# Side-chain replacements in a minibinder against a Dictyobacter nucleotidyltransferase

The target was a nucleotidyltransferase from Dictyobacter.

Target sequence: MQETQIVLYMEALGDELVQRGFSIADKIEILIAGGTYMVMHVHNRASTEDIDVLFLSDHIDLTKLPLSQQEKAFRAAVKAVAKQFKLKQSWFNDDAGPFLAEYIPQPQKVYWRDFGPIKAYFPSKEAMLVYKICGYSAKQQGDVYALAQELNLHTYDEVKAVIDALVSKKAQKDFDVEDTIDNLFD

Starting binder sequence: LPDFLALIRENADKLTEDQFKAALDAHIAEVKARFPVDPDEIADFRDMVQRRFDLFRAQAERKRR

Here is the predicted structure of the unmutated complex.
């Protein structure tokens, strides 16, 4: 999905949530990360496969079994959009949410826009770099270099300083952060 | 109910695919015994947990190198 499709699908999700009784006044806050951030802000990629989110409110966690009635209604809205636009069922997901929350428990958020009952935020560029390094795989390398270049970071020490400001030493050990930076920023 | 995702995260490097699937089936059976859940909710949960197990296992394998 490209930038215009991301906006279109998020607008459709907002409309489905309104129809299912979600409040426009008491919004569900989401943090949008992953490839969607890269498409929307970094532009190093033209498309992404899904919209990866962290729910910032305590009311929605789609990774549970069983889901609450409100969570079932949210899932139904996501599925309705998938049906309308012939998208895969995971086009919108919070699969990575618990990992993002573990990497940075209280990330700096930058308001983007509302989509009916949804208030959408992006992480800071520094937080996105942290997410890409903490959850690193070989597929993430291009995104890491693109973020580092935009932040004007060129060395191990410069990248480590960003990590140290946001990620506890325990989390850095748990997620093998120093080895990842060393392999990428010799 | 136990946090199955936390269990999988803590044990991804110690579980085979078969052991993981057996543990997932047991967890779903326990949930079904306590709560009404529909087949679509179960299917979505299985797909999500499988994706996470694959990520945890890949991350654990990287640490062993």
């Amino acid at each position: 999905m490209q930038e215009t499709q991301i906006v279109l699908y998020m607008e459709a999700l907002g409309d489905e949530l309104v129809q299912r009784g979600f409040s426009i006044a008491d919004k569900i806050e989401i943090l949008i990360a992953g490839g969607t951030y890269m498409v929307m802000h970094v532009h190093n990629r033209a498309s992404t496969e899904d919209i990866d989110v962290l729910f910032l409110s305590d009311h929605i966690d789609l990774t549970k079994l069983p889901l609450s009635q409100q969570e079932k209604a949210f899932r139904a809205a996501v599925k309705a959009v998938a049906k309308q636009f012939k998208l895969k069922q995971s086009w919108f997901n919070d699969d990575a949410g618990p990992f993002l929350a573990e990497y940075i428990p209280q990330p700096q958020k930058v308001y983007w826009r509302d989509f009916g009952p949804i208030k959408a935020y992006f992480p800071s560029k520094e937080a996105m770099l942290v997410y890409k390094i903490c959850g690193y795989s070989a597929k993430q390398q291009g995104d890491v270099y693109a973020l580092a270049q935009e932040l004007n970071l060129h060395t191990y020490d410069e990248v480590k300083a960003v990590i140290d400001a946001l990620v506890s030493k325990k989390a850095q050990k748990d997620f093998d952060v120093e080895d990842t930076i060393d392999n990428l920023f010799d | 109910l136990p946090d199955f995702l936390a269990l999988i995260r803590e044990n991804a490097d110690k579980l085979t695919e078969d052991q993981f699937k057996a543990a997932l089936d047991a967890h779903i059976a326990e949930v079904k015994a306590r709560f009404p859940v529909d087949p679509d909710e179960i299917a979505d949960f299985r797909d999500m947990v499988q994706r996470r197990f694959d990520l945890f296992r890949a991350q654990a394998e990287r640490k062993r190198r």

All structures and effects on binding described here came from computation rather than measurement.

## Trial 1: F45→M

With F45→M in its third helix, the binder was predicted to bind worse than the starting design, which remained the baseline. F45 had rested against target K64 and L65, whereas methionine kept only the L65 contact. Binder R52 also lost touch with target F99. A broad aromatic ring probably covered this target loop better than a narrow, flexible chain.

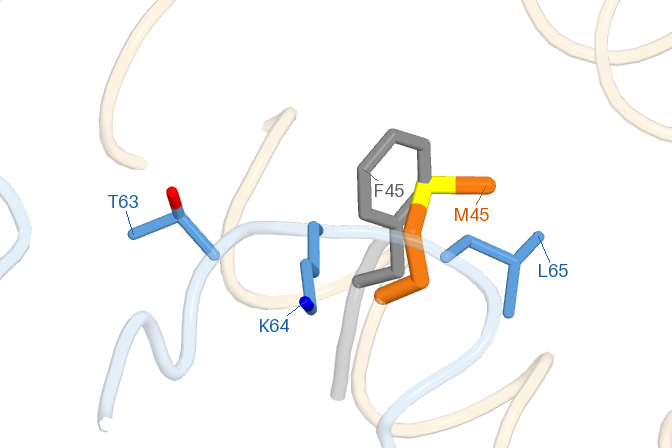
F45→M beside target T63, K64 and L65, with the old side chain in gray, the new one in orange and target residues in blue. In every panel, a dashed line is a polar contact in that particular model; a bond that most other predictions lack is treated as absent in the text.

## Trial 2: I42→V

The replacement I42→V in helix 3 left predicted binding about the same and was not kept. Both side chains only grazed target L65, so the methyl group removed apparently contributed little. A new contact between binder L5 and target T63 brought no evident benefit.

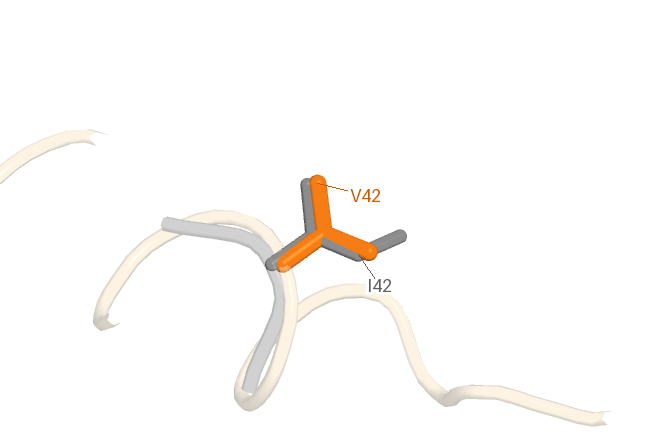
I42→V, with no target residue near enough to be drawn.

## Trial 3: E41→L

When E41→L was made in helix 3, the modelled interface deteriorated sharply, and the baseline stood. E41 had lain against target L65, L67 and R75 and formed a hydrogen bond to the L67 backbone. A leucine side chain cannot make that bond, which may explain the loss. The variant could not be placed reliably on the target, however, so its contacts were unknown.

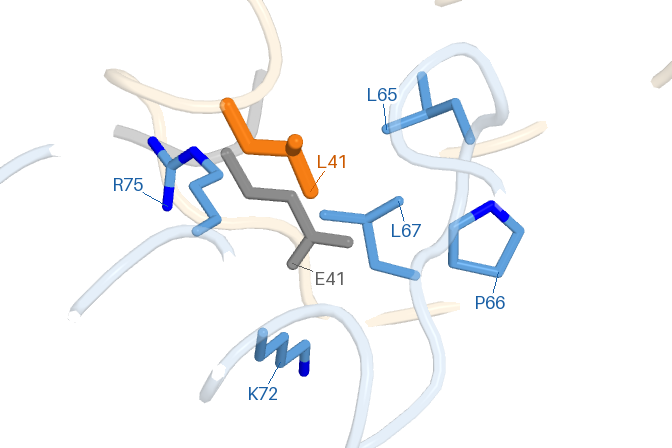
E41→L with target L65, P66, L67, K72 and R75.

## Trial 4: Q59→E

The design carrying Q59→E, late in helix 3, was predicted to bind better and became the baseline. Glutamine had only brushed target C134, while glutamate settled against target F99. Elsewhere, binder L5, D44 and R51 gained packing with target T63, K79 and D95, respectively. Binder R52 lost its contact with F99, and binder R62 its hydrogen bond to the backbone of target Y136.

The new carboxylate lay near target E102, normally an unfavorable pairing of like charges. The added packing across the interface may have outweighed that cost.

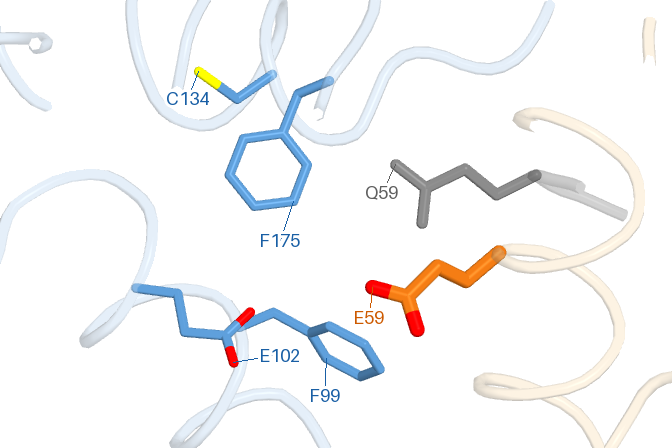
Q59→E among target F99, E102, C134 and F175.

## Trial 5: D44→E

After D44→E in helix 3, the modelled interface deteriorated, so aspartate was retained. Both acids lay against target R75 and K79 and formed salt bridges with them, leaving the difference unexplained by contacts. One possibility is that the longer glutamate gave up more conformational freedom to make the same interactions.

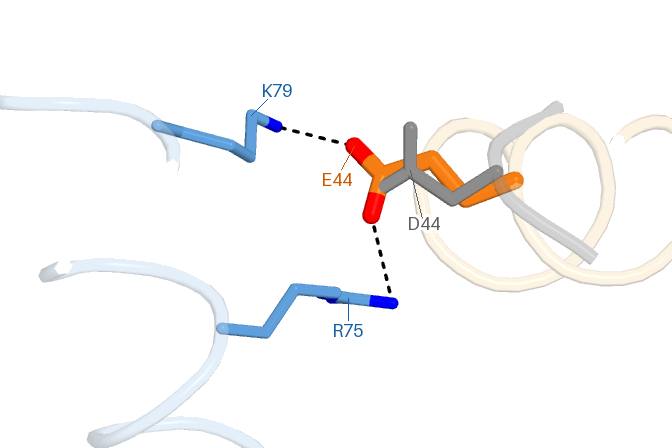
D44→E next to target R75 and K79.

## Trial 6: F45→Y

The modelled interface improved with F45→Y in helix 3, and this replacement joined E59 in the baseline. Tyrosine lay against target K64 and L65 just as phenylalanine had. Together with the methionine result, this suggested that the site favored an aromatic ring. No new hydrogen bond appeared, so the contacts did not reveal why the added hydroxyl helped.

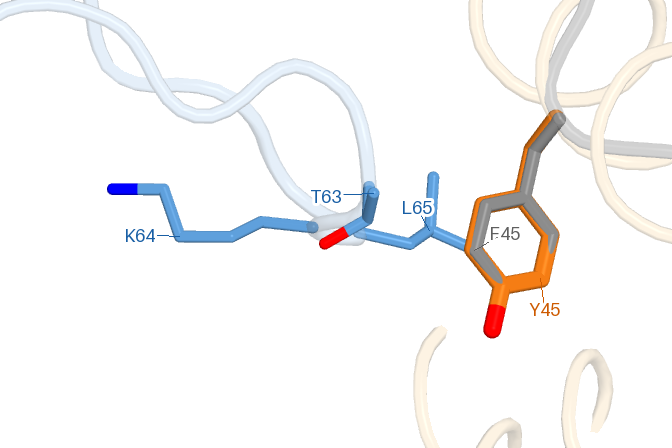
F45→Y alongside target T63, K64 and L65.

## Trial 7: D13→G

In helix 1, D13→G made no appreciable difference to predicted binding, and the baseline was unchanged. Neither residue made a lasting contact with the target, which probably accounted for the tolerance. Binder R52 lost its hydrogen bond to the backbone of target D95 without an evident penalty.

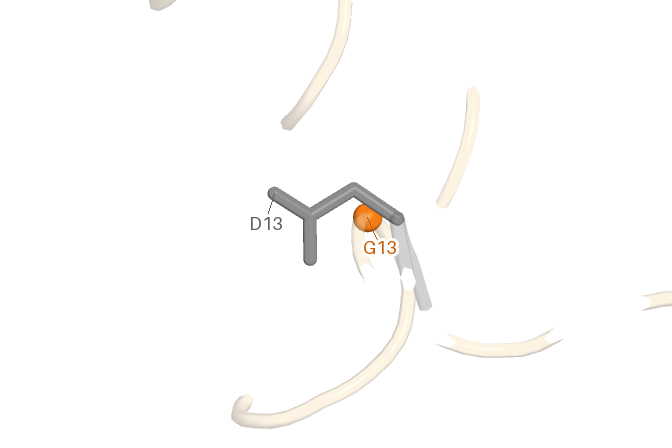
D13→G, with no target residue within drawing range.

## Trial 8: R51→L

With R51→L in helix 3, the binder was predicted to bind far worse, and the replacement was discarded. Arginine had pressed against target S90 and D95 and formed a salt bridge with the latter. Leucine, shorter and uncharged, scarcely reached D95.

Contacts shifted elsewhere too. Binder L5, R9 and E41 lost their packing with target T63, F99 and P66, respectively. The binder backbone at P36 and D40 gained hydrogen bonds to target K72 and R75, and binder M48 met D95, but these did not compensate. The salt bridge had probably helped hold the binder in position.

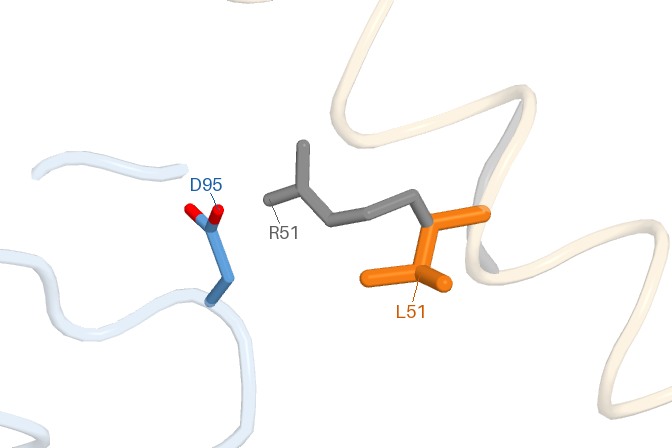
R51→L near target D95, with the old binder superimposed on the new pose.

## Trial 9: D44→M

The replacement D44→M in helix 3 caused the modelled interface to deteriorate greatly and was not carried forward. In the current baseline, D44 lay against target K79 and formed a salt bridge with it. Methionine leaned on target R75 instead. Binder D40 took up a salt bridge with K79, and binder R62 and K63 gained contacts with target Y136 and F175. Apparently none of these could substitute for an acid at position 44.

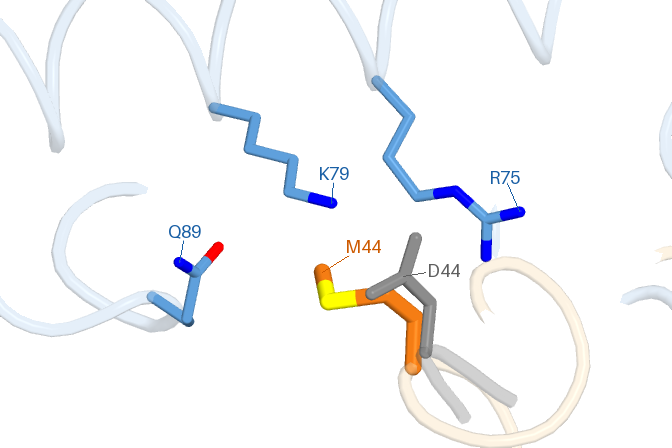
D44→M with target R75, K79 and Q89.

## Trial 10: R52→Y

Introducing R52→Y in helix 3 gave a design predicted to bind much worse, so arginine stayed. R52 had formed salt bridges with target D94 and D95, hydrogen-bonded to their backbones and rested against D95 and P98. Tyrosine preserved that packing and the D95 backbone bond, and it also reached target F99, but it lost the salt bridges and the D94 backbone bond.

Binder L1 gained a contact with P98, while binder L5, V37 and E41 lost contacts with target T63, L65 and P66. Aromatic packing seemed a poor exchange for a positive charge beside this acidic loop.

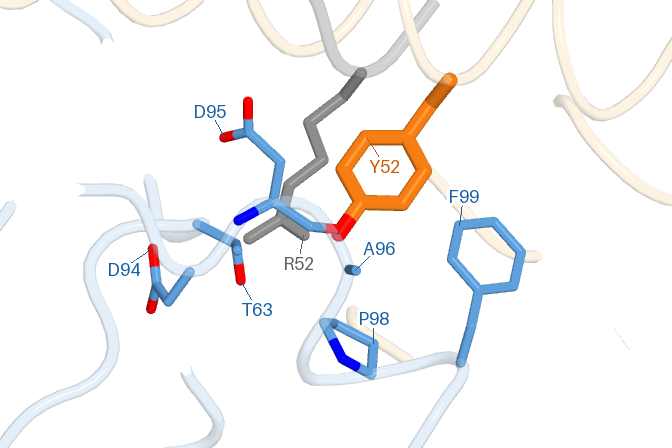
R52→Y among target T63, D94, D95, A96, P98 and F99.

## Trial 11: D44→A

The D44→A variant in helix 3 was predicted to bind far worse than the baseline and was set aside. Alanine touched target R75 but lost both the packing and the salt bridge with target K79, which again paired with binder D40. Since a small nonpolar residue fared as poorly as methionine, the missing carboxylate was a likelier cause than bulk.

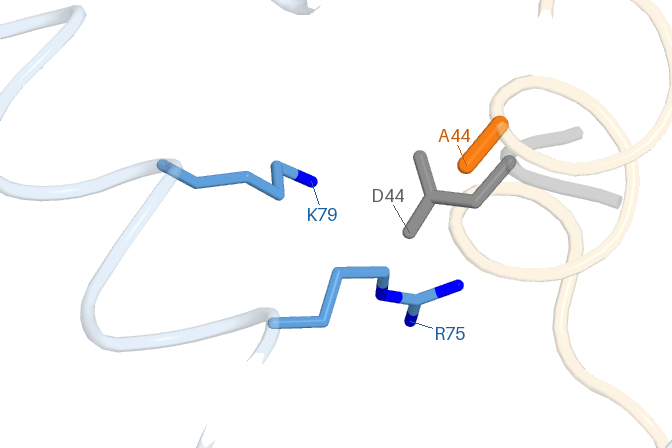
D44→A beside target R75 and K79.

## Trial 12: D44→T

With D44→T at the same helix 3 position, the modelled interface deteriorated severely, and the baseline kept D44. Threonine rested against target R75 and offered target K79 a hydrogen bond in place of the salt bridge. Polarity alone therefore seemed insufficient. The neutral replacements all carried large predicted penalties and glutamate a smaller one, suggesting that both the charge and the short reach of aspartate mattered.

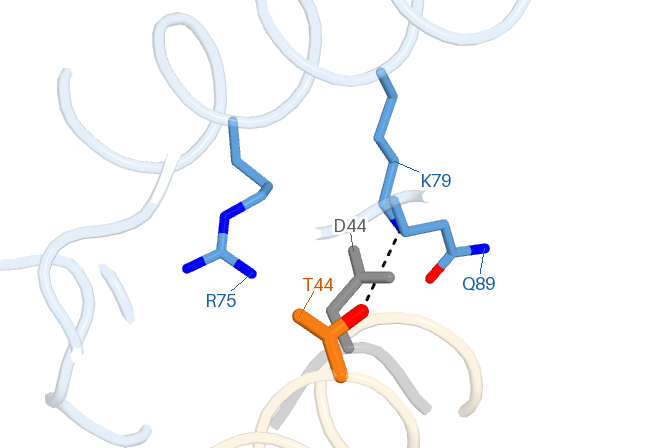
D44→T near target R75, K79 and Q89.

## Trial 13: E41→L

Made in helix 3 of the baseline containing Y45 and E59, E41→L was predicted to bind far worse and was dropped. Unlike in trial 3, the new contacts could be examined. E41 had lain against target L65 and P66, hydrogen-bonded to the L67 backbone and formed a salt bridge with K72. Leucine merely rested against target K72 and R75.

Binder V37 also lost its contact with P66, and binder R52 lost its salt bridge to target D94 while gaining packing with T63. Both trials of this replacement suggested that the glutamate supplied a polar anchor that leucine could not.

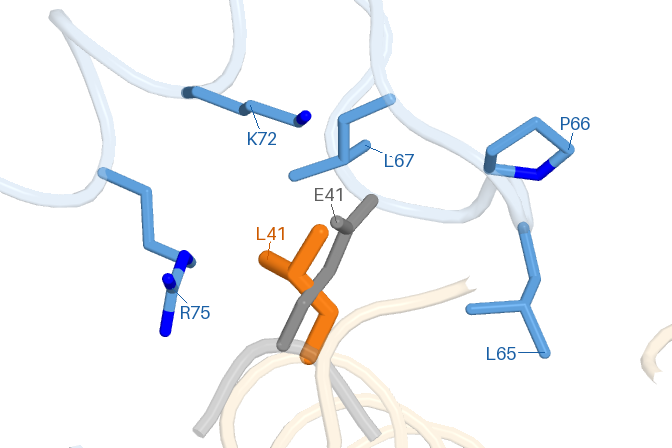
E41→L among target L65, P66, L67, K72 and R75.

## Trial 14: F35→Y

Predicted binding was essentially unchanged by F35→Y, in the loop between helices 2 and 3, and phenylalanine was retained. Either ring lay against target P66. Aromatic faces commonly pack well with proline, and the added hydroxyl apparently neither aided nor disturbed that arrangement.

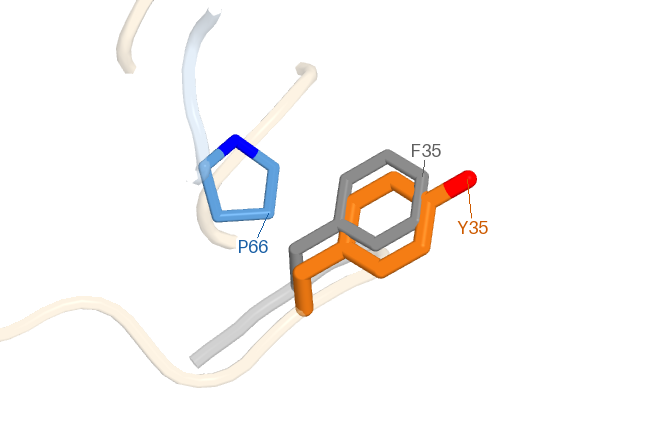
F35→Y next to target P66.

## Trial 15: V31→A

After V31→A in helix 2, the modelled interface was about as good as before, so the baseline stood. Alanine still reached target L65, as valine had, suggesting that this contact needed little bulk. As in trial 7, binder R52 lost its hydrogen bond to the backbone of target D95 at no evident cost.

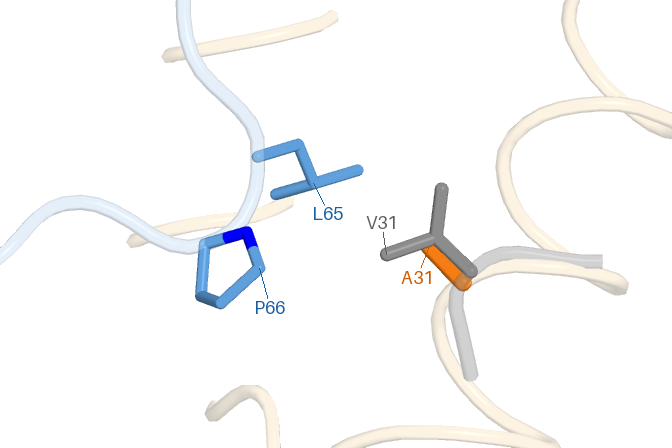
V31→A beside target L65 and P66.

## The final design and the target's preferences

The best design came from trial 6 and combined Q59→E with F45→Y. It was predicted to bind far better than the starting design, and its interface was modelled with confidence.

Final binder sequence: LPDFLALIRENADKLTEDQFKAALDAHIAEVKARFPVDPDEIADYRDMVQRRFDLFRAEAERKRR

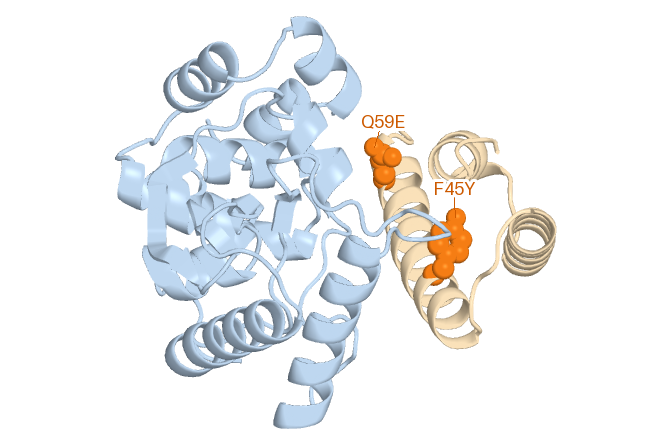
The whole final complex, with the target in pale blue, the binder in pale orange and the replaced side chains Y45 and E59 as orange spheres.

The predictions favored a binder whose third helix matched the target's charges. Glutamate at binder position 41 engaged target K72 and the L67 backbone, aspartate at 44 paired with target K79, and arginines at 51 and 52 met the acidic loop containing target D94 and D95. Position 45 favored an aromatic ring, preferably tyrosine, against target K64 and L65. At 59, glutamate against target F99 was preferred to glutamine despite the nearby target E102.

Around these positions, binder V31, F35 and V37 covered the target's L65 and P66 patch, with alanine tolerated at 31 and tyrosine at 35. Binder L5 and M48 met target T63, binder L55 and F56 met F99, and binder R9 and R65 formed salt bridges to target acids, although none of those six positions was varied. The replacements at 13 and 42, which had little or no target contact, mattered little.

Above all, the predictions argued against removing the charge at 41, 44, 51 or 52. Every neutral replacement tried there was predicted to bind far worse, even when it made new contacts.